Scientist: The target is the bacterial stress response protein NhaX.

Target sequence: MYKNILIPTDGSEFCGVAAAEGIQLAKTLGATVTAVHVTLKLSVFEILDVYKPEILWSSHDAEKTQNAMAHVEEGTKVLADKFLSQVEKMANAAGVPCEKVYMPRESPAEGIIKVADRHGCDLIFMASHGRTGLAGELLGSVTKKVLAYSKIPVLVRTSRK

Starting binder: MSRRERRHLSRAERVELALREAARFLLRNPPRRPSEYGALPLVAVFYFGDDPDDAIYLFRRRR

Folding the sequences together gives this model.
């Protein structure tokens, strides 16, 4: 008997389609959903692109640097709640109980495995881009790592592009 | 359901059918603690239509 399905989301359109399908499965099974978002790993280059590099480059002031980093972290948290709330809204509309879990500054695969364990999930339903006709071969490195370390079943939803 | 029978269904109906098939498979095979190490093997595939890339792949420990 499956009781709690973990659904990772990155806020993308395809993750949204997969989440809707995972929620429909949870409803059929009589299971609850745990939605998880693991924070994207940002390099200095990615921070510069998002945060207006002139703020970081022009400052030798430790306070301004700390404020810029705090602003990035706050923005990441706001986006995580937005992505998780999209899944929660779909679950609520389907009458499926849903818990939102934000896992900051973690490897995506490790974050998924940790949340599954901590929240007592017994099934993972995750999206991945797969190659045509290659059952068992997955393009996403996150999915490969989850499959290598998961102690619970994993459903991988694939699509063309 | 056969491929011929599916040609009369909308995509939404095909998705619903595939998810019900996956649910039935899962209920017949409840979760167990794995007794083996290594990556989870592929044990079932549930297609939404004729496109092999439009599917759900189930990975789990064998009994």
């Amino acid at each position: 008997m499956y009781k709690n399905i973990l659904i990772p989301t990155d806020g993308s359109e395809f993750c949204g389609v997969a989440a809707a399908e995972g929620i429909q499965l949870a409803k059929t099974l009589g299971a609850t959903v745990t939605a998880v978002h693991v924070t994207l790993k940002l390099s200095v280059f990615e921070i510069l692109d998002v945060y207006k590099p002139e703020i970081l480059w022009s400052s030798h002031d430790a306070e301004k640097t700390q404020n810029a980093m705090a602003h990035v972290e706050e923005g990441t948290k706001v986006l995580a709640d937005k992505f998780l709330s999209q899944v929660e809204k779909m679950a609520n509309a389907a009458g499926v109980p849903c818990e939102k879990v934000y896992m900051p500054r973690e490897s995506p695969a490790e974050g998924i495995i940790k949340v599954a364990d901590r929240h007592g999930c017994d099934l993972i339903f995750m999206a991945s881009h797969g190659r045509t006709g290659l059952a068992g071969e997955l393009l996403g490195s996150v999915t490969k790592k989850v499959l290598a370390y998961s102690k619970i079943p994993v459903l991988v939803r694939t699509s063309r592009k | 359901m056969s491929r011929r029978e599916r040609r009369h269904l909308s995509r939404a109906e095909r998705v619903e059918l595939a998810l019900r098939e996956a649910a039935r498979f899962l209920l017949r095979n409840p979760p167990r603690r794995p007794s083996e190490y290594g990556a989870l093997p592929l044990v079932a595939v549930f297609y939404f239509g004729d496109d092999p890339d439009d599917a759900i792949y189930l990975f789990r420990r064998r009994r």

Colleague: All structures and outcomes here are computed predictions, not experimental measurements.

Scientist: Is binding impaired by changing the binder's arginine 32 to tyrosine?

Colleague: Not at all; predicted binding is greatly enhanced, and this becomes the baseline. Neither side chain at this loop position touches the target steadily, so the gain is not directly explained. Elsewhere, binder Pro31 picks up target Asp122, while binder Asp53 meets target Leu138 and forms a salt bridge with Arg160.

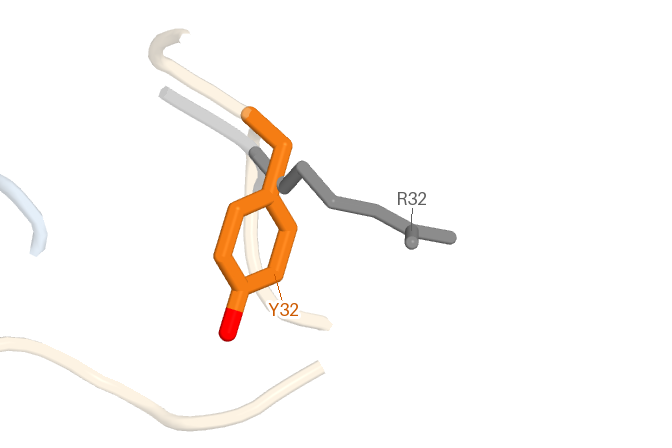
Binder arginine 32 to tyrosine, with the old side chain gray, the new one orange and no target residue (blue in these close-ups) near enough to draw. In every panel, a dashed line is a polar contact in that particular model; the text follows the consensus of the predictions, so the two can differ.

Scientist: Do leucine 19 to methionine, tyrosine 57 to phenylalanine and phenylalanine 59 to leucine together raise, lower or preserve binding?

Colleague: They lower predicted binding sharply, so the baseline stays. The binder's helical Leu19 lay against target Glu21 and Gln24, while its strand residues Tyr57 and Phe59 made backbone hydrogen bonds to target Val156 and Val154. The variant cannot be placed reliably, and no single edit can be blamed.

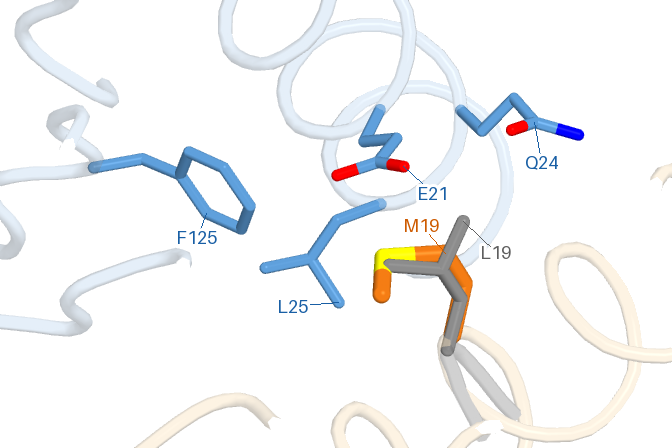
Binder leucine 19 to methionine, with target Glu21, Gln24, Leu25 and Phe125.

Scientist: Is arginine 24 to glutamate likely to gain or lose affinity?

Colleague: Likely neither; predicted affinity holds, and the baseline is unchanged. This helix position has no lasting target contact in either form, which may be why it tolerates a charge reversal.

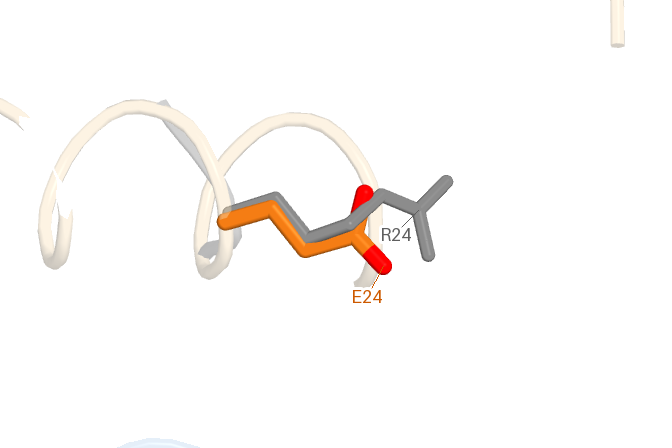
Binder arginine 24 to glutamate, with no target residue in drawing range.

Scientist: Is arginine 60 to valine an upgrade or a downgrade?

Colleague: A sideways move in the predictions, and it isn't kept. Both side chains on this binder strand rest against target Pro153, suggesting that contact needs no positive charge.

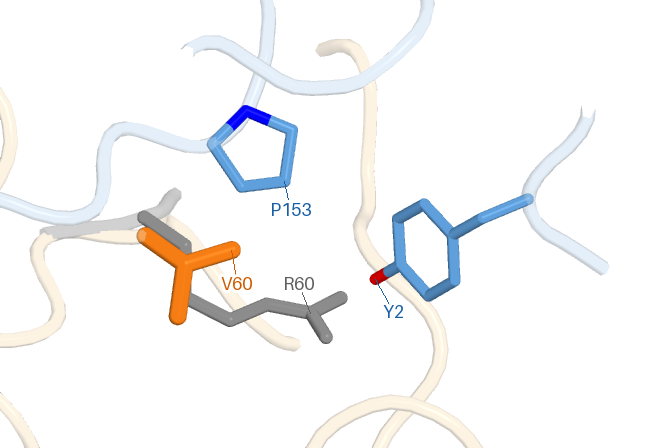
Binder arginine 60 to valine, with target Tyr2 and Pro153.

Scientist: What is your verdict on leucine 26 to isoleucine: a help, a hindrance or neither?

Colleague: A large predicted hindrance, so it is dropped. From the binder's helix, Leu26 nestles among target Tyr2, Leu25, Leu29 and Leu123. Isoleucine keeps only Tyr2 and Leu29. It is similarly hydrophobic but branches closer to the backbone, so it probably fills this pocket less well.

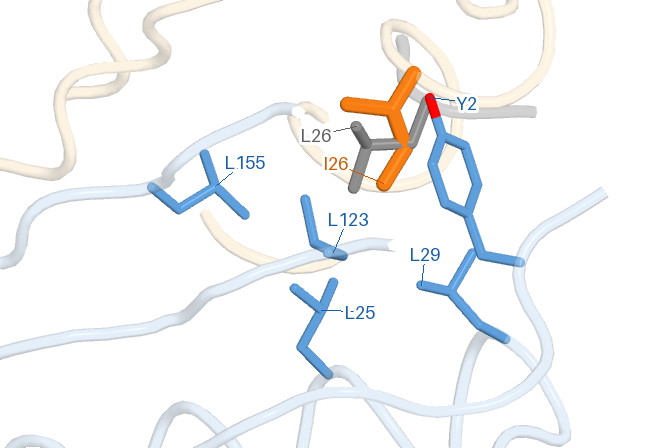
Binder leucine 26 to isoleucine, with target Tyr2, Leu25, Leu29, Leu123 and Leu155.

Scientist: Is binding impaired by isoleucine 56 to alanine with tyrosine 57 to tryptophan?

Colleague: Yes, heavily in the predictions, and we keep the baseline. Binder Ile56 covered target Phe125 and Leu155, and binder Tyr57 paired its backbone with target Val156. Both positions disengage as the binder shifts. Shrinking one side chain while enlarging its neighbour may spoil the strand's fit.

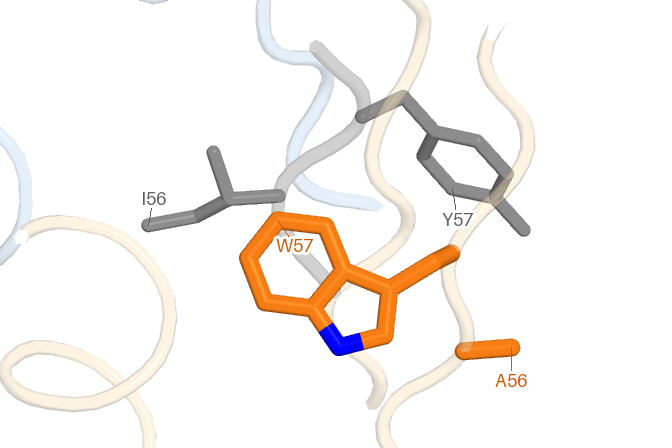
Binder isoleucine 56 to alanine and tyrosine 57 to tryptophan, with the old binder overlaid on the new pose and no target residue in range.

Scientist: Do leucine 58 to asparagine and phenylalanine 59 to aspartate raise, lower or preserve binding?

Colleague: They lower predicted binding greatly and are discarded. Binder Leu58 touched target Leu155, and binder Phe59 touched target Leu147 and Val156. The replacements hold neither spot, and the binder moves. Burying polar or charged groups against such a greasy surface is probably costly.

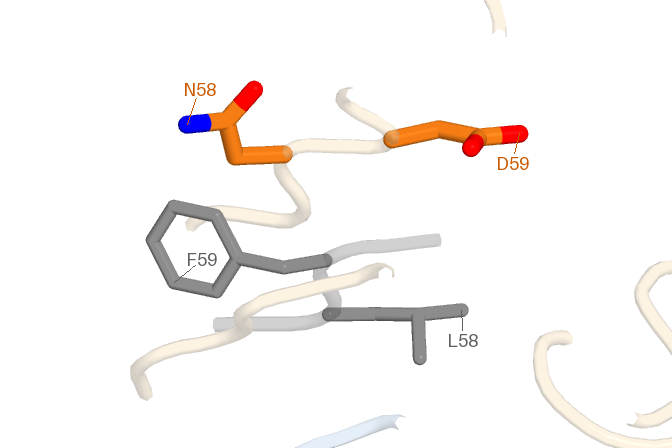
Binder leucine 58 to asparagine and phenylalanine 59 to aspartate, with the old binder overlaid on the new pose and no target residue in range.

Scientist: Is affinity likely to rise or fall with serine 35 to glutamate, tyrosine 37 to proline and phenylalanine 59 to tyrosine?

Colleague: It is predicted to rise, making this the baseline. In the binder's loop, Ser35 had no steady partner, whereas Glu35 makes a backbone hydrogen bond to target Lys151. Pro37 only grazes that lysine, giving up Tyr37's hydrogen bond. Binder Tyr59 retains phenylalanine's contacts with target Leu147, Val154 and Val156. The credit belongs to the set.

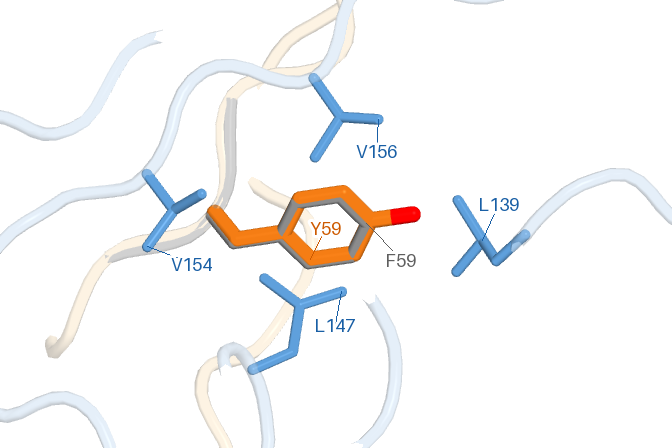
Binder phenylalanine 59 to tyrosine, with target Leu139, Leu147, Val154 and Val156.

Scientist: Is valine 15 to isoleucine an upgrade or a downgrade?

Colleague: Neither, by prediction, so valine stays. Both reach from the binder's helix to target Glu21, and the extra carbon finds no new partner.

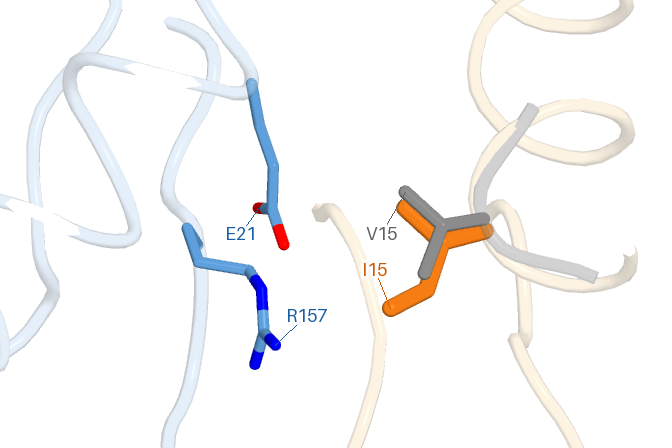
Binder valine 15 to isoleucine, with target Glu21 and Arg157.

Scientist: And your verdict on leucine 26 to glutamate with alanine 39 to methionine?

Colleague: A major predicted hindrance; the baseline stands. Binder Glu26 leaves the pocket of target Tyr2, Leu25 and Leu123, and the pose changes. Binder Met39 presses against target Leu147 and Ala148, which alanine only brushed. A charge at that hydrophobic pocket is the likely problem, though the edits aren't separated.

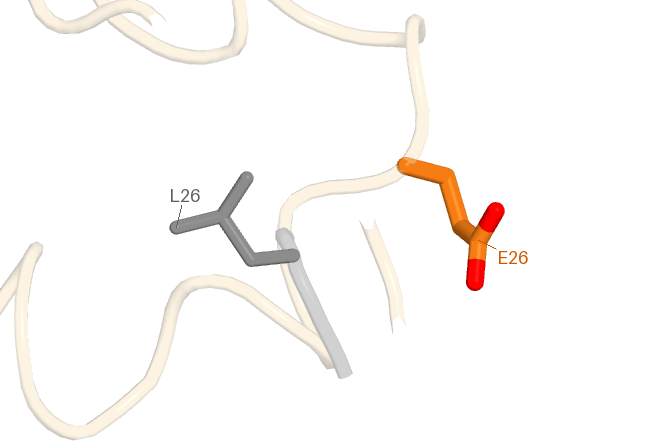
Binder leucine 26 to glutamate, with the old binder overlaid on the new pose and no target residue in range.

Scientist: Is binding impaired by alanine 39 to proline?

Colleague: No, predicted binding is preserved, though the edit isn't adopted. Like alanine, proline merely skims target Leu147 and Ala148, and the binder's loop seems to accept the added stiffness.

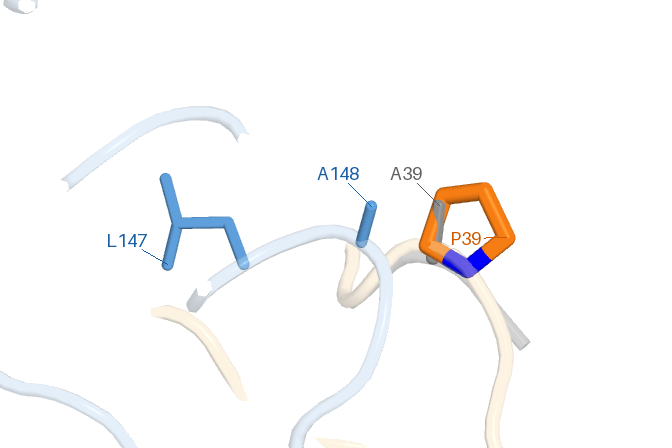
Binder alanine 39 to proline, with target Leu147 and Ala148.

Scientist: Do proline 31 to glycine and tyrosine 59 back to phenylalanine raise, lower or preserve binding?

Colleague: They lower predicted binding steeply, and neither is kept. Binder Pro31 sat against target Met1, Tyr2 and Asp122; glycine offers only a backbone hydrogen bond to Tyr2. Binder Arg33 also loses its salt bridge to target Asp117. Phe59 keeps tyrosine's contacts, so I suspect a looser loop, without being able to isolate it.

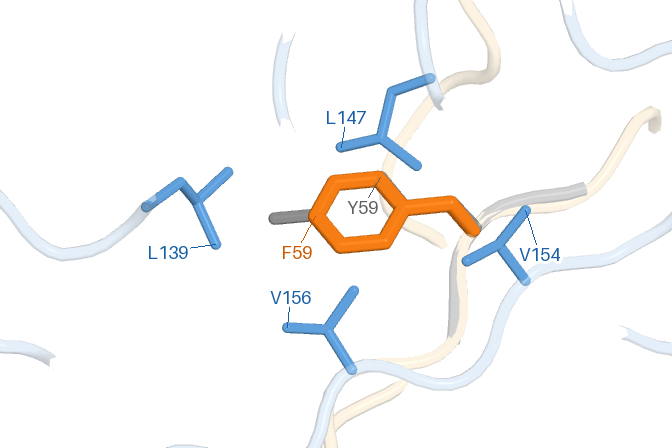
Binder tyrosine 59 to phenylalanine, with target Leu139, Leu147, Val154 and Val156.

Scientist: Is proline 34 to alanine with proline 41 to glutamate likely to gain or lose affinity?

Colleague: It is predicted to gain, and becomes the baseline. Binder Ala34 still touches target Lys151 and adds a hydrogen bond between their backbones, plausibly because alanine has the amide hydrogen that proline lacks. Position 41, in a binder strand, has no steady contact either way, but it may contribute indirectly.

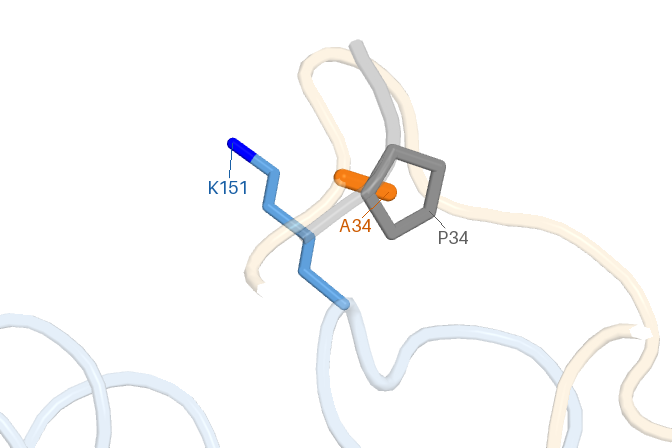
Binder proline 34 to alanine, with target Lys151.

Scientist: Are arginine 20 to alanine, phenylalanine 48 to leucine and tyrosine 57 to threonine an upgrade or a downgrade?

Colleague: A sideways step in the predictions, not carried forward. Binder position 20 stays clear of the target, and Leu48 keeps target Arg157 while losing Glu21. Binder Thr57 gives up contact with target Thr132 and Thr158 but still bonds to Val156, suggesting that backbone pairing matters more here than the ring.

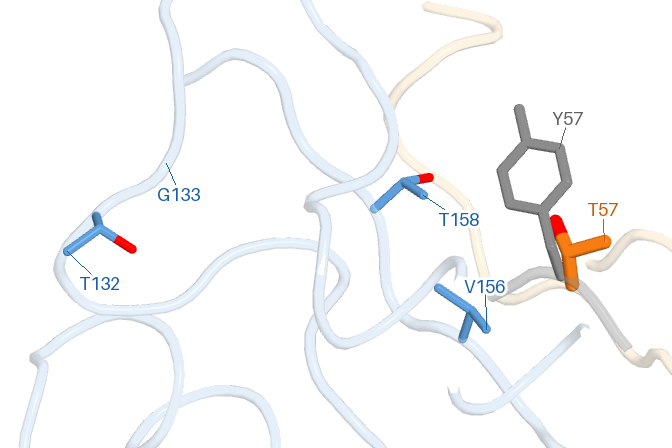
Binder tyrosine 57 to threonine, with target Thr132, Gly133, Val156 and Thr158.

Scientist: Help or hindrance: alanine 22 to methionine, aspartate 53 to glutamate and isoleucine 56 to aspartate?

Colleague: A severe predicted hindrance, so all are dropped. The binder's helical Ala22 grazed target Leu25, whereas Met22 reaches Leu155. But binder Glu53 loses aspartate's salt bridges to target Arg131 and Arg160 and its backbone bonds to Thr158 and Ser159. Binder Asp56 abandons target Phe125 and Leu155, a hydrophobic patch probably unsuited to charge. Any of these edits could contribute.

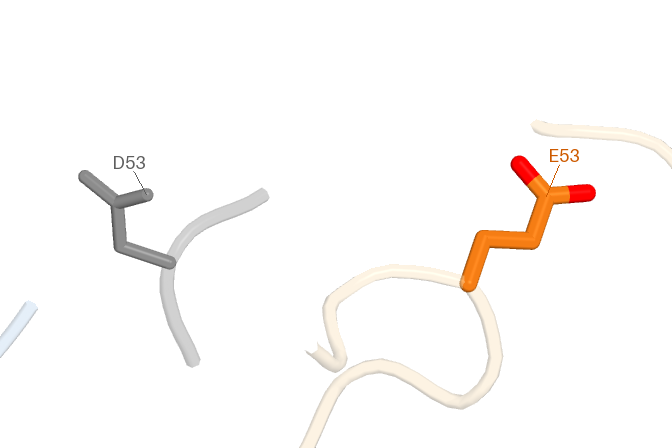
Binder aspartate 53 to glutamate, with the old binder overlaid on the new pose and no target residue in range.

Scientist: Is binding impaired by leucine 58 to phenylalanine with arginine 61 to proline?

Colleague: No, predicted binding is preserved, and the baseline remains. Binder Phe58 keeps target Leu155 and adds Pro153. In the binder's tail, Pro61 meets target Lys151, Ile152 and Pro153, where arginine had no steady contact. The added contacts bring no evident benefit.

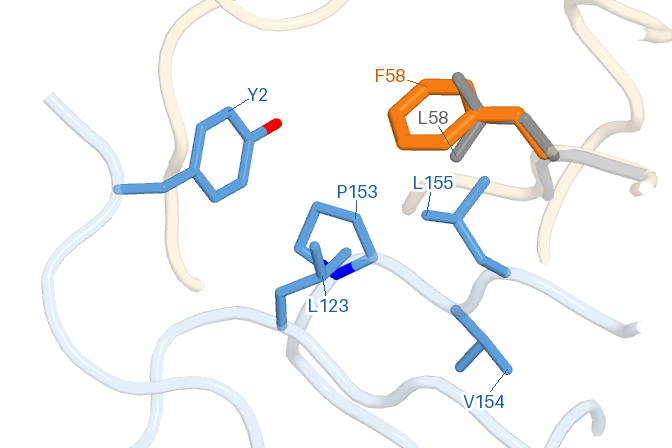
Binder leucine 58 to phenylalanine, with target Tyr2, Leu123, Pro153, Val154 and Leu155.

Scientist: Which design comes out best?

Colleague: The one carrying Tyr32, Ala34, Glu35, Pro37, Glu41 and Tyr59. It is predicted to bind far better than the start, with a confidently modelled interface.

Final sequence: MSRRERRHLSRAERVELALREAARFLLRNPPYRAEEPGALELVAVFYFGDDPDDAIYLYRRRR

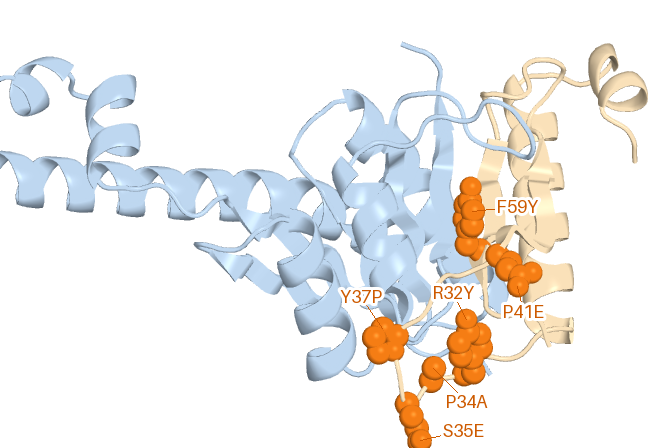
The final complex, with the target pale blue, the binder pale orange and side chains that differ from the start as orange spheres.

Scientist: So what does this target want from a binder?

Colleague: The predictions favor a binder strand paired with the target's Val154 to Thr158 stretch, carrying isoleucine at 56, a sizeable hydrophobic residue at 58 and an aromatic at 59. Just before it, binder Asp53 suits target Arg131 and Arg160. On the helix, they favor leucine at 26, filling the pocket of target Tyr2, Leu25, Leu29 and Leu123.

In the binder's loop they favor Pro31 against the target's N-terminus, Tyr32, which ends up against target Ile152 and Pro153, and a residue at 34 whose backbone can bond to target Lys151. Binder positions 15, 24, 39 and 60 tolerate some change. They disfavor isoleucine at 26 and, judging from combined edits, glycine at 31, a small side chain at 56, and charged or strongly polar groups at 26, 56, 58 and 59.